# Building a Binder Against an RNase H Type-1 Domain, One Mutation at a Time

The target is an RNase H type-1 domain-containing protein from Paenibacillaceae, and the sequence shown may be only one domain of it.

Target sequence: MDSSLHFLVKRAYATPSLRQNMMNSGMICMYSDFSGQKETNDCGIACCWVYRRNIYVDSKQVTVEQIGDSVHGELLAIVYSLEILGETLAEMETRPKIAMLYTDCSCIARLISKDSHLKPQYEEMRNQITATINGLKMFFPEISVRVKYISNHKKNNALHKIAHVAARKAIGKS

Starting binder sequence: MSSSDSKRFRLEFETDDGEEIIVDVEVSEDGSKASFNFRPAGEDDSSSSSPSLRSFKGRYSFEEIAEYLLRTFIS

Structure prediction before any mutation:
């Protein structure tokens, strides 16, 4: 019964990704996003995450180094989401085996690669992401933590849409 | 002067399949955190402090419910 989100079992009027995420009791699924302002370094970051029958949204305002630096903003959203993941896992009675974080940062694999040369502001962010992932592996070695680009199907993903809107709301955009 | 840290809502929908569901909504005072907990209607809890139940007429897909939740509590 615990994995039966039976009210979600019938034909998907929700998007397939929403239904899949809510039915998968072995996976926590997270979506990070960022929203910037045109004239300021202030931006919104958000994480929408789901485990079993629960959807959670967390958002806040942060400052990026350069106006319009969307890559830095996306990286901040990833760190934020991973920190939330660590706090969430520490409090769970029954933990998932897989934690997936989806990001709209298409270059995420390159940015966290050990072999990449990065601008200084991105290198610090890579170090933070890597340190956070390594900490999660140390404290929760049974859990596979993965960060992936969400791909070209993001417009059909209701959870990513929620993260996007939450990030905009965090800085007063509609 | 109340220290209400969050606002709570309780919604009832009937899905396209005819299933009655409850969505428990909690939103922090500053809007930075939200949670949506889906459960079958009739699954009991201690309701003496529960928010008033709002029931919706008609039947809705989960996508329509999710869109309502997004527009109402996140936007």
């Amino acid at each position: 019964m615990d994995s039966s989100l039976h009210f979600l079992v019938k034909r998907a009027y929700a998007t397939p990704s929403l239904r899949q995420n809510m039915m998968n009791s072995g996976m926590i699924c997270m979506y990070s996003d960022f929203s910037g302002q045109k004239e300021t370094n202030d931006c919104g970051i958000a994480c929408c995450w789901v485990y079993r029958r629960n959807i959670y949204v967390d958002s806040k305002q942060v400052t990026v180094e350069q106006i319009g630096d969307s890559v830095h903003g996306e990286l901040l959203a990833i760190v934020y989401s991973l920190e939330i993941l660590g706090e969430t896992l520490a409090e769970m009675e029954t933990r998932p085996k897989i934690a997936m974080l989806y990001t709209d940062c298409s270059c995420i694999a390159r940015l966290i690669s050990k072999d990449s040369h990065l601008k200084p502001q991105y290198e610090e962010m890579r170090n933070q992401i890597t340190a956070t992932i390594n900490g999660l592996k140390m404290f929760f070695p049974e859990i596979s933590v993965r960060v992936k680009y969400i791909s070209n199907h993001k417009k059909n993903n209701a959870l990513h849409k929620i993260a996007h809107v939450a990030a905009r709301k965090a800085i007063g955009k509609s | 002067m109340s220290s209400s840290d969050s606002k709570r809502f309780r919604l009832e929908f009937e899905t396209d399949d005819g299933e009655e569901i409850i969505v428990d909504v909690e939103v922090s005072e500053d809007g930075s955190k939200a949670s949506f907990n889906f459960r079958p209607a009739g699954e009991d809890d201690s309701s003496s402090s529960s928010p008033s139940l709002r029931s919706f007429k008609g039947r809705y897909s989960f996508e329509e419910i999710a869109e309502y939740l997004l527009r109402t509590f996140i936007s």

Every structure described here, and every gain, loss or lack of change in binding, is a computational estimate rather than a laboratory measurement.

## A loop and the end of the helix

The first candidate carries two mutations, Asp16Glu in a loop of the binder and Ile74Leu near the end of its helix. Engagement of the target by the Asp16Glu and Ile74Leu variant is predicted to wane. Residue 16 has no lasting contact with the target as either Asp or Glu. Residue 74 does: in the starting design, Ile74 packs against the target's Val57, Val165 and Ala166, and its backbone hydrogen-bonds to the target's Lys169. With Leu there, the pose moves and the modelled contact is with the target's Ile162 instead. Leu is as greasy as Ile but differently shaped, which may be why it settles elsewhere, though the two mutations came together and neither can be blamed alone. The starting design remains the best so far.

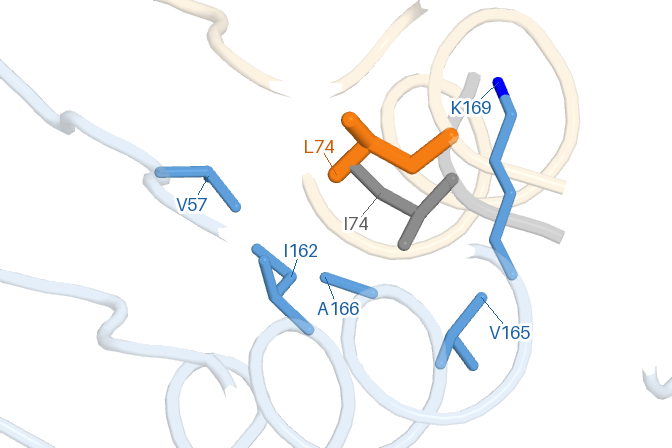
The Ile74Leu mutation, with the old side chain in gray, the new one in orange and the target's Val57, Ile162, Val165, Ala166 and Lys169 in blue. The close-ups each come from a single predicted structure, whose polar contacts are dashed; the discussion ignores those that don't recur across predictions.

## The strand that pairs with the target, and its neighbor

The next candidate changes strand 3 of the binder with Phe36Tyr. The short version for Phe36Tyr: likely much worse binding. Phe36 packs on the target's Ile55, and its backbone hydrogen-bonds with the backbone of that same residue. Tyr36 keeps both interactions and adds packing on the target's His6 and Val9. The pose shifts, however. Binder residues Phe13, Ile21 and Phe38 pick up contacts with the target's Lys10 or Tyr13, while Ile74 lets go of the target's Val57. One plausible reason for the drop is that Tyr brings a polar hydroxyl to a spot where Phe was purely greasy. The mutation is not kept.

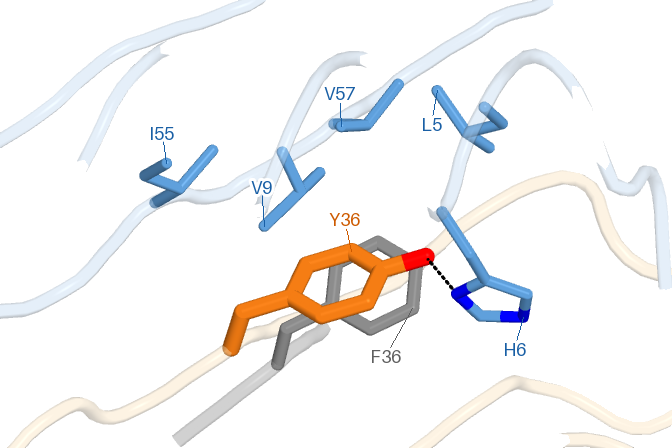
The Phe36Tyr mutation, shown with the target's Leu5, His6, Val9, Ile55 and Val57.

Glu19Tyr falls on strand 2 of the binder. This mutation is likely, relative to the best design so far, strongly detrimental to binding the target. Glu19 makes no steady contact with the target in the model it is compared with, and Tyr19 only grazes the target's Phe7 after the pose moves. The mutation also swaps a negative charge for an aromatic ring, but the contacts at this position are too sparse to explain so large a predicted loss. Glu19 stays.

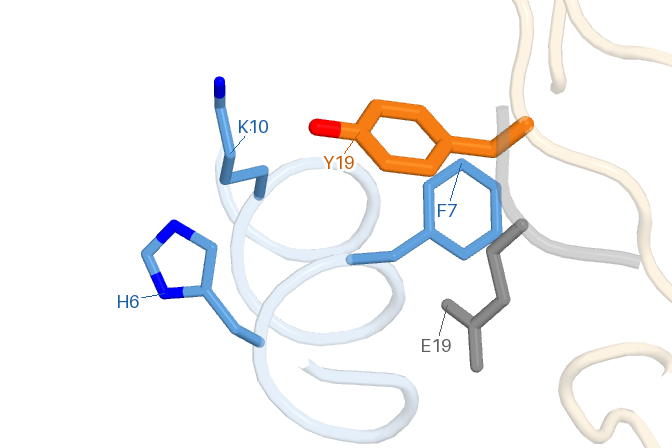
The Glu19Tyr mutation, shown with the target's His6, Phe7 and Lys10.

Position 36 comes up again, this time as Phe36Trp. For the binder in complex with the target, the Phe36Trp variant is modelled as a strongly affinity-reducing change. Trp36 holds on to the backbone pairing with the target's Ile55, still packs on that residue, and reaches the target's Val57 as well. Elsewhere the helix loses ground: Leu70 gives up its packing on the target's Val165, and Ile74 gives up both Val57 and Val165. Trp is larger than Phe, so its extra bulk may push the helix away from its patch. Phe36 stays.

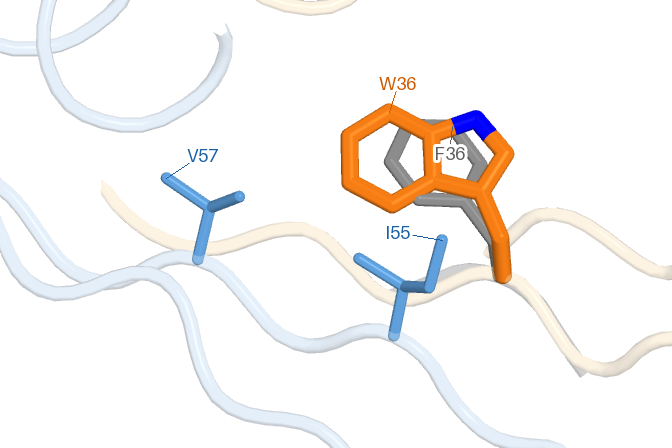
The Phe36Trp mutation, shown with the target's Ile55 and Val57.

## The helix across the greasy patch

Leu70Pro moves the focus to the binder's helix. Swapped into the best design so far, the Leu70Pro change is predicted to impair binding to the target severely. Leu70 packs on the target's Lys161, Ile162 and Val165, and Pro70 makes no steady contact with any of them. The pose shifts, and although Phe36 and Phe38 find new partners in the target's Val9 and Tyr13, Ile74 loses the target's Val57. The likely cost is the greasy cover that Leu gave this patch, which the smaller Pro does not replace. Leu70 stays.

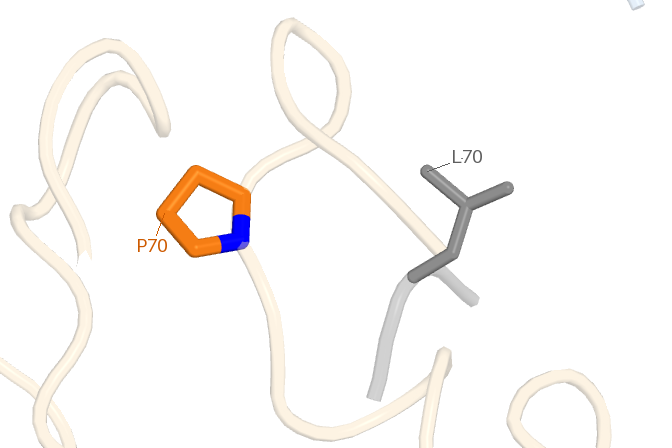
The Leu70Pro mutation, with the old binder laid onto the new pose and no target residue close enough to be drawn.

Earlier on the same helix, a candidate carries Glu63Trp. Engagement of the target by the Glu63Trp variant is predicted to wane sharply. Glu63 has no steady contact with the target in the best design so far, yet with Trp63 the model cannot settle on a trustworthy arrangement of the two proteins. That leaves no reliable new contacts to read. Replacing a charged side chain with a much larger, greasy one may simply be too much here. Glu63 stays.

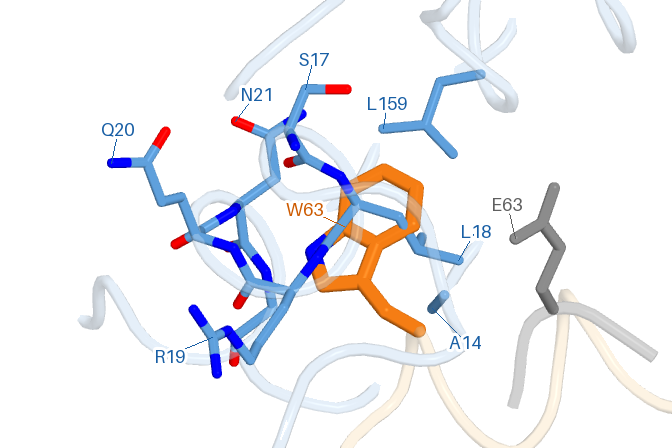
The Glu63Trp mutation, with the variant laid onto the earlier design's pose, near the target's Ala14, Ser17, Leu18, Arg19, Gln20, Asn21, Met22 and Leu159.

The next candidate pairs a strand 3 mutation, Ser35Val, with a helix mutation, Phe62Leu. The short version for Ser35Val with Phe62Leu: likely better binding. Residue 35 packs on the target's Tyr56 both before and after. Residue 62 changes more: Phe62 makes only slight contact with the target's Tyr13, whereas Leu62 packs on the target's Leu18 and Arg19 in a shifted pose. A greasier residue 35 against an aromatic ring and a smaller residue 62 could each help, but the pair was never separated, so the credit is shared. Both mutations are carried forward in the new best design so far.

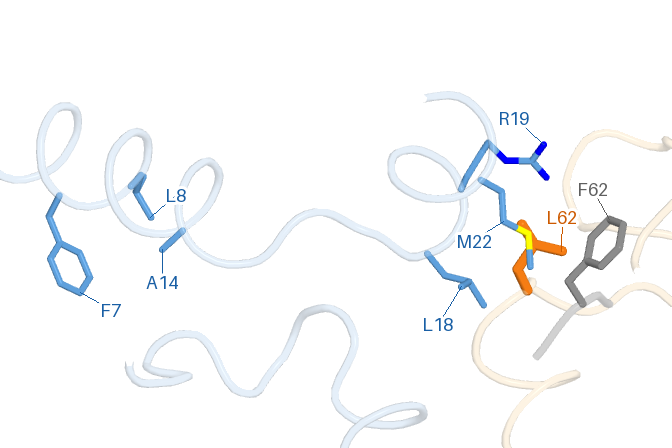
The Phe62Leu mutation, shown with the target's Phe7, Leu8, Ala14, Leu18, Arg19 and Met22.

## Strand 3 and the helix, probed in turn

Phe38Trp returns to strand 3. This mutation is likely, relative to the best design so far, strongly detrimental to binding the target. Phe38 packs on the target's Met22 and Ile55, and its backbone pairs with that of the target's Arg53. With Trp38 in place, the predicted complex is too uncertain to give any dependable contacts. Trp is larger than Phe, and the space beside Met22 and Ile55 may not accommodate it. Phe38 stays.

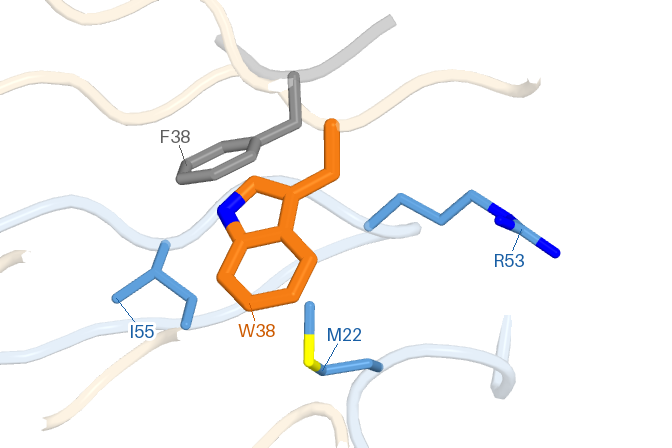
The Phe38Trp mutation, shown with the target's Met22, Arg53 and Ile55.

Ala66Gly is a tiny change on the helix. For the binder in complex with the target, the Ala66Gly variant is modelled as a strongly affinity-reducing change. Ala66 makes only light contact with the target's Leu18 and Ala158, and once it becomes Gly the model loses its grip on how the partners fit together. Gly removes the one small greasy group that Ala offers, but such light contact hardly accounts for the size of the predicted drop. Ala66 stays.

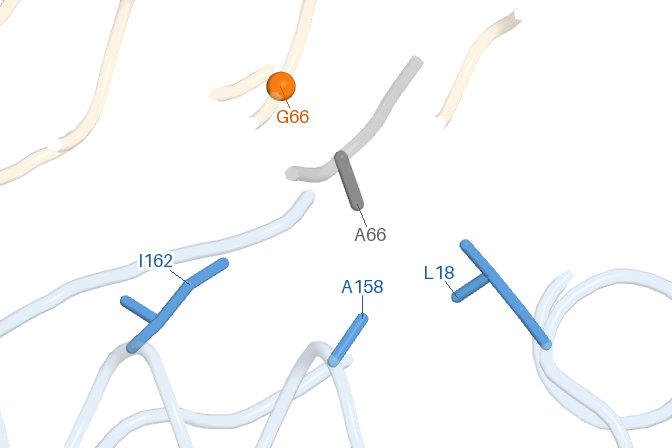
The Ala66Gly mutation, with the variant laid onto the earlier design's pose, near the target's Leu18, Ala158 and Ile162.

Position 38 is tested in the other direction with Phe38Leu. Swapped into the best design so far, the Phe38Leu change is predicted to impair binding to the target severely. Leu38 keeps the backbone pairing with the target's Arg53 and the packing on the target's Ile55, but loses the packing on the target's Met22. Leu is smaller than Phe and has no aromatic ring, so it probably fills this spot less well. Phe38 stays.

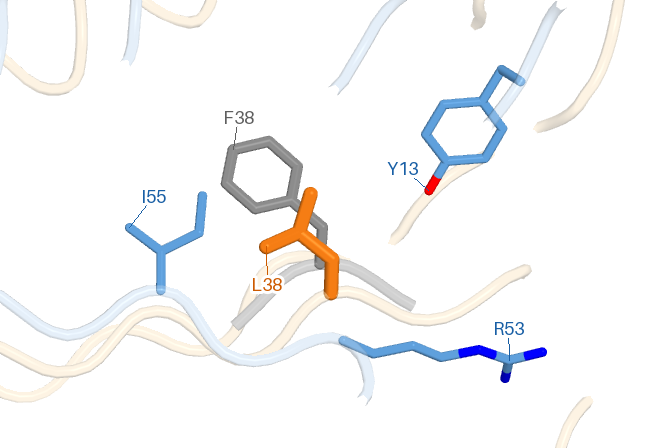
The Phe38Leu mutation, with the old binder laid onto the new pose, near the target's Tyr13, Arg53 and Ile55.

Position 74 also gets a second look, as Ile74Lys. Engagement of the target by the Ile74Lys variant is predicted to wane sharply. Ile74 packs on the target's Val57, Val165 and Ala166, with its backbone hydrogen-bonded to the target's Lys169. For Lys74, no believable complex emerges from the model. A positive charge is a likely misfit among greasy residues and close to the target's own Lys169. Ile74 stays.

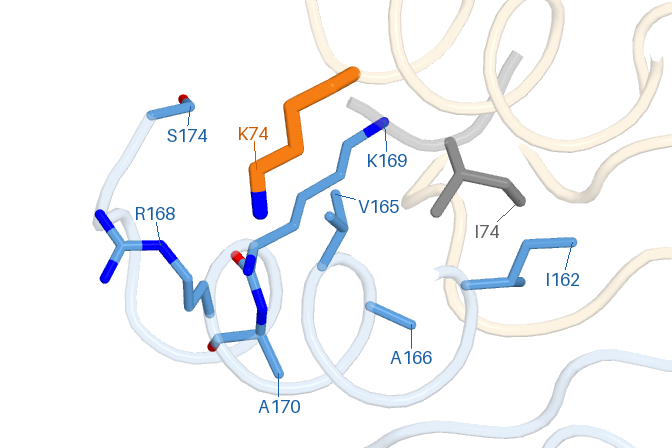
The Ile74Lys mutation, with the variant laid onto the earlier design's pose, near the target's Ile162, Val165, Ala166, Arg168, Lys169, Ala170 and Ser174.

On strand 3, Asn37Arg is next. The short version for Asn37Arg: likely better binding. Asn37 hydrogen-bonds to the target's Asn54, and Arg37 packs on that same residue instead. Arg is longer, so it may lay more of itself along the target, although trading one contact for another does not fully explain the gain. Asn37Arg is carried forward, joining Ser35Val and Phe62Leu.

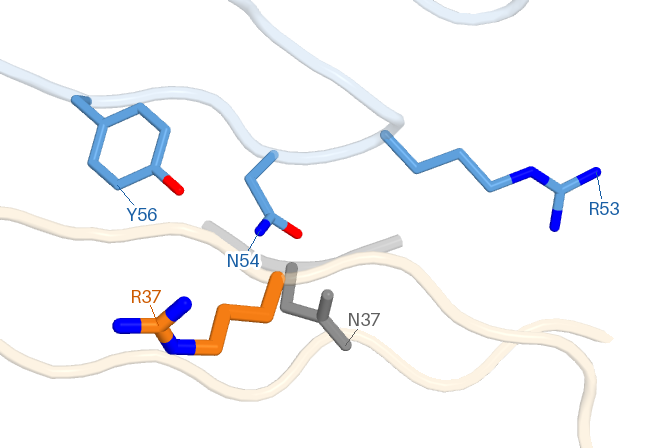
The Asn37Arg mutation, shown with the target's Arg53, Asn54 and Tyr56.

Leu70Tyr brings an aromatic ring to the helix. This mutation is likely, relative to the best design so far, beneficial for binding the target. Tyr70 packs on the same three target residues as Leu70 did: Lys161, Ile162 and Val165. The salt bridge between the binder's Glu67 and the target's Lys161 disappears, so the predicted gain comes despite a lost charge pair. Tyr's larger, aromatic surface may cover the patch better. Leu70Tyr is carried forward too.

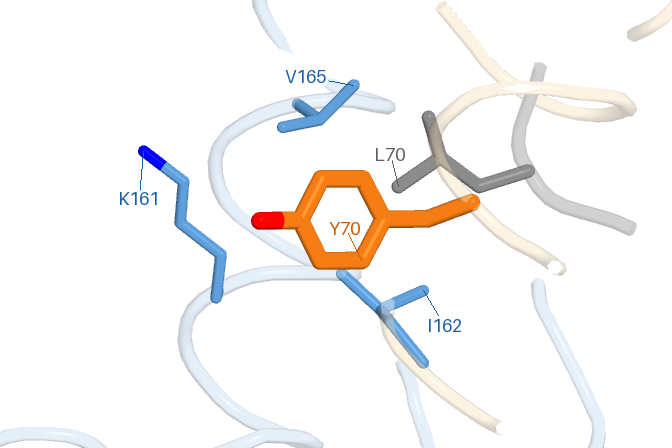
The Leu70Tyr mutation, shown with the target's Lys161, Ile162 and Val165.

## Strand 3 with its surroundings

Two mutations on strand 3 arrive together, Ala34Phe and Arg39Gln. For the binder in complex with the target, the Ala34Phe and Arg39Gln variant is modelled as a strongly affinity-reducing change. Residue 34 pairs with the backbone of the target's Val57 and packs on it, as Ala and as Phe alike. Arg39 only brushes the target's Arg53, and Gln39 has no steady contact. The losses lie elsewhere, in a shifted pose: Asp17 drops its salt bridge with the target's Arg19, Leu62 its packing on Arg19, and Glu63 its side-chain hydrogen bond to the backbone of the target's Leu18. Phe's bulk at position 34 could be responsible, but the pair cannot be untangled. Neither mutation is kept.

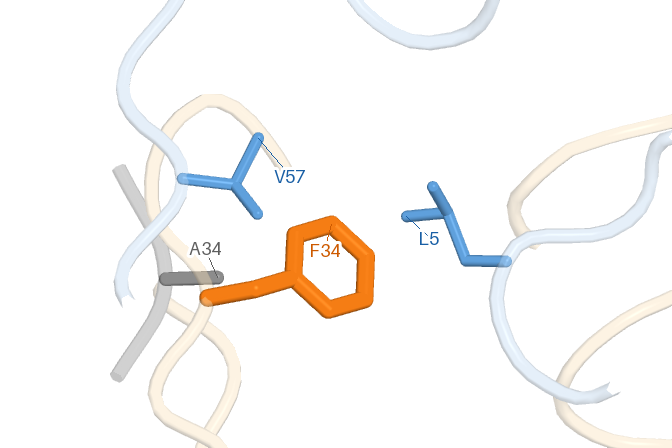
The Ala34Phe mutation, shown with the target's Leu5 and Val57.

Another pair joins strand 3 to the helix: Lys33Met and Leu62Phe. Swapped into the best design so far, the Lys33Met and Leu62Phe change is predicted to impair binding to the target severely. Lys33 forms a salt bridge with the target's Asp58, while Met33 skims only Val57 and Asp58. Leu62 packs on the target's Leu18 and Arg19, and Phe62 has no steady contact. The pose shifts, Ser32 loses its backbone hydrogen bond to the target's Ser59, and a new salt bridge between the binder's Glu43 and the target's Arg53 does not make up the difference. Met carries no charge to answer Asp58, a likely part of the loss, but the two mutations share the result. Both are dropped.

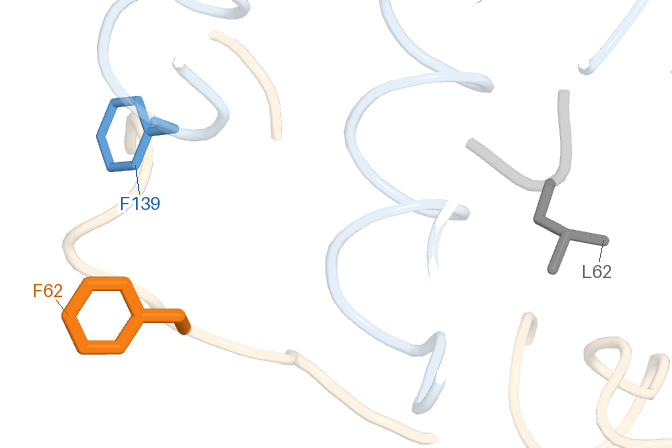
The Leu62Phe mutation, with the old binder laid onto the new pose, near the target's Phe139.

## Strand 4 against the target's first residues

Phe56Arg sits on strand 4 of the binder. Engagement of the target by the Phe56Arg variant is predicted to wane. Phe56 packs on the target's Ser3 and Leu5, and Arg56 makes no steady contact. The pose shifts, Glu43 gains a salt bridge with the target's Arg53, and Ile74 loses its packing on the target's Val165. A charged side chain is a likely poor substitute for a greasy ring beside Leu5. Phe56 stays.

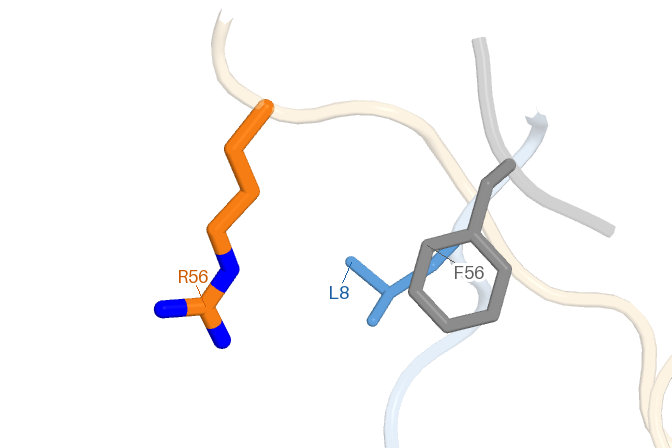
The Phe56Arg mutation, with the old binder laid onto the new pose, near the target's Leu8.

The overall best design therefore carries Ser35Val, Asn37Arg, Phe62Leu and Leu70Tyr, and it is predicted to bind far better than the starting design.

Final binder sequence: MSSSDSKRFRLEFETDDGEEIIVDVEVSEDGSKAVFRFRPAGEDDSSSSSPSLRSFKGRYSLEEIAEYLYRTFIS

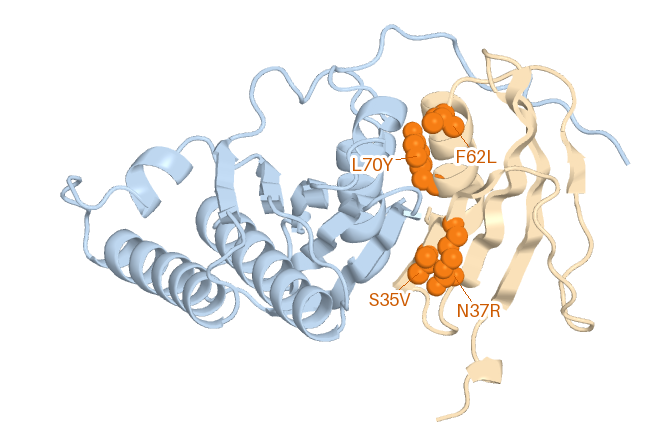
The whole final complex, with the target in pale blue, the binder in pale orange, and the side chains that differ from the starting design as orange spheres.

## What this target wants from a binder

The predictions favor a strand that pairs with target residues 53 to 59, backed by a helix on the greasy patch around Ile162 and Val165. On the strand, Phe suits positions 36 and 38: each alternative tried, Tyr or Trp at 36 and Trp or Leu at 38, is predicted to be far worse. Arg is favored over Asn at 37, beside the target's Asn54. Lys at 33 can answer the target's Asp58, and a small Ala at 34 looks sensible, though both were tested only alongside other mutations. Val at 35 belongs to a favorable pair, so its own share is unknown.

On the helix, position 70 wants a broad, greasy contact, with Tyr favored over Leu and Pro best avoided. Position 74 favors Ile. Lys there looks harmful, and Leu is doubtful because it was tried only with another mutation. Leu at 62 appears in a better pair and its loss in a worse one, which is suggestive but not proof. Ala at 66 and Glu at 63 are best left alone.

At the edges, Phe56 gives the target's Leu5 a greasy partner, and Arg is a poor replacement. Glu19, which forms salt bridges with the target's Arg19 and Arg53 in the final model, is better kept than changed to Tyr. Overall, the predictions favor greasy side chains on greasy patches, opposite charges where the target is charged, and caution with added bulk, because a new contact often comes with a shifted pose and losses elsewhere.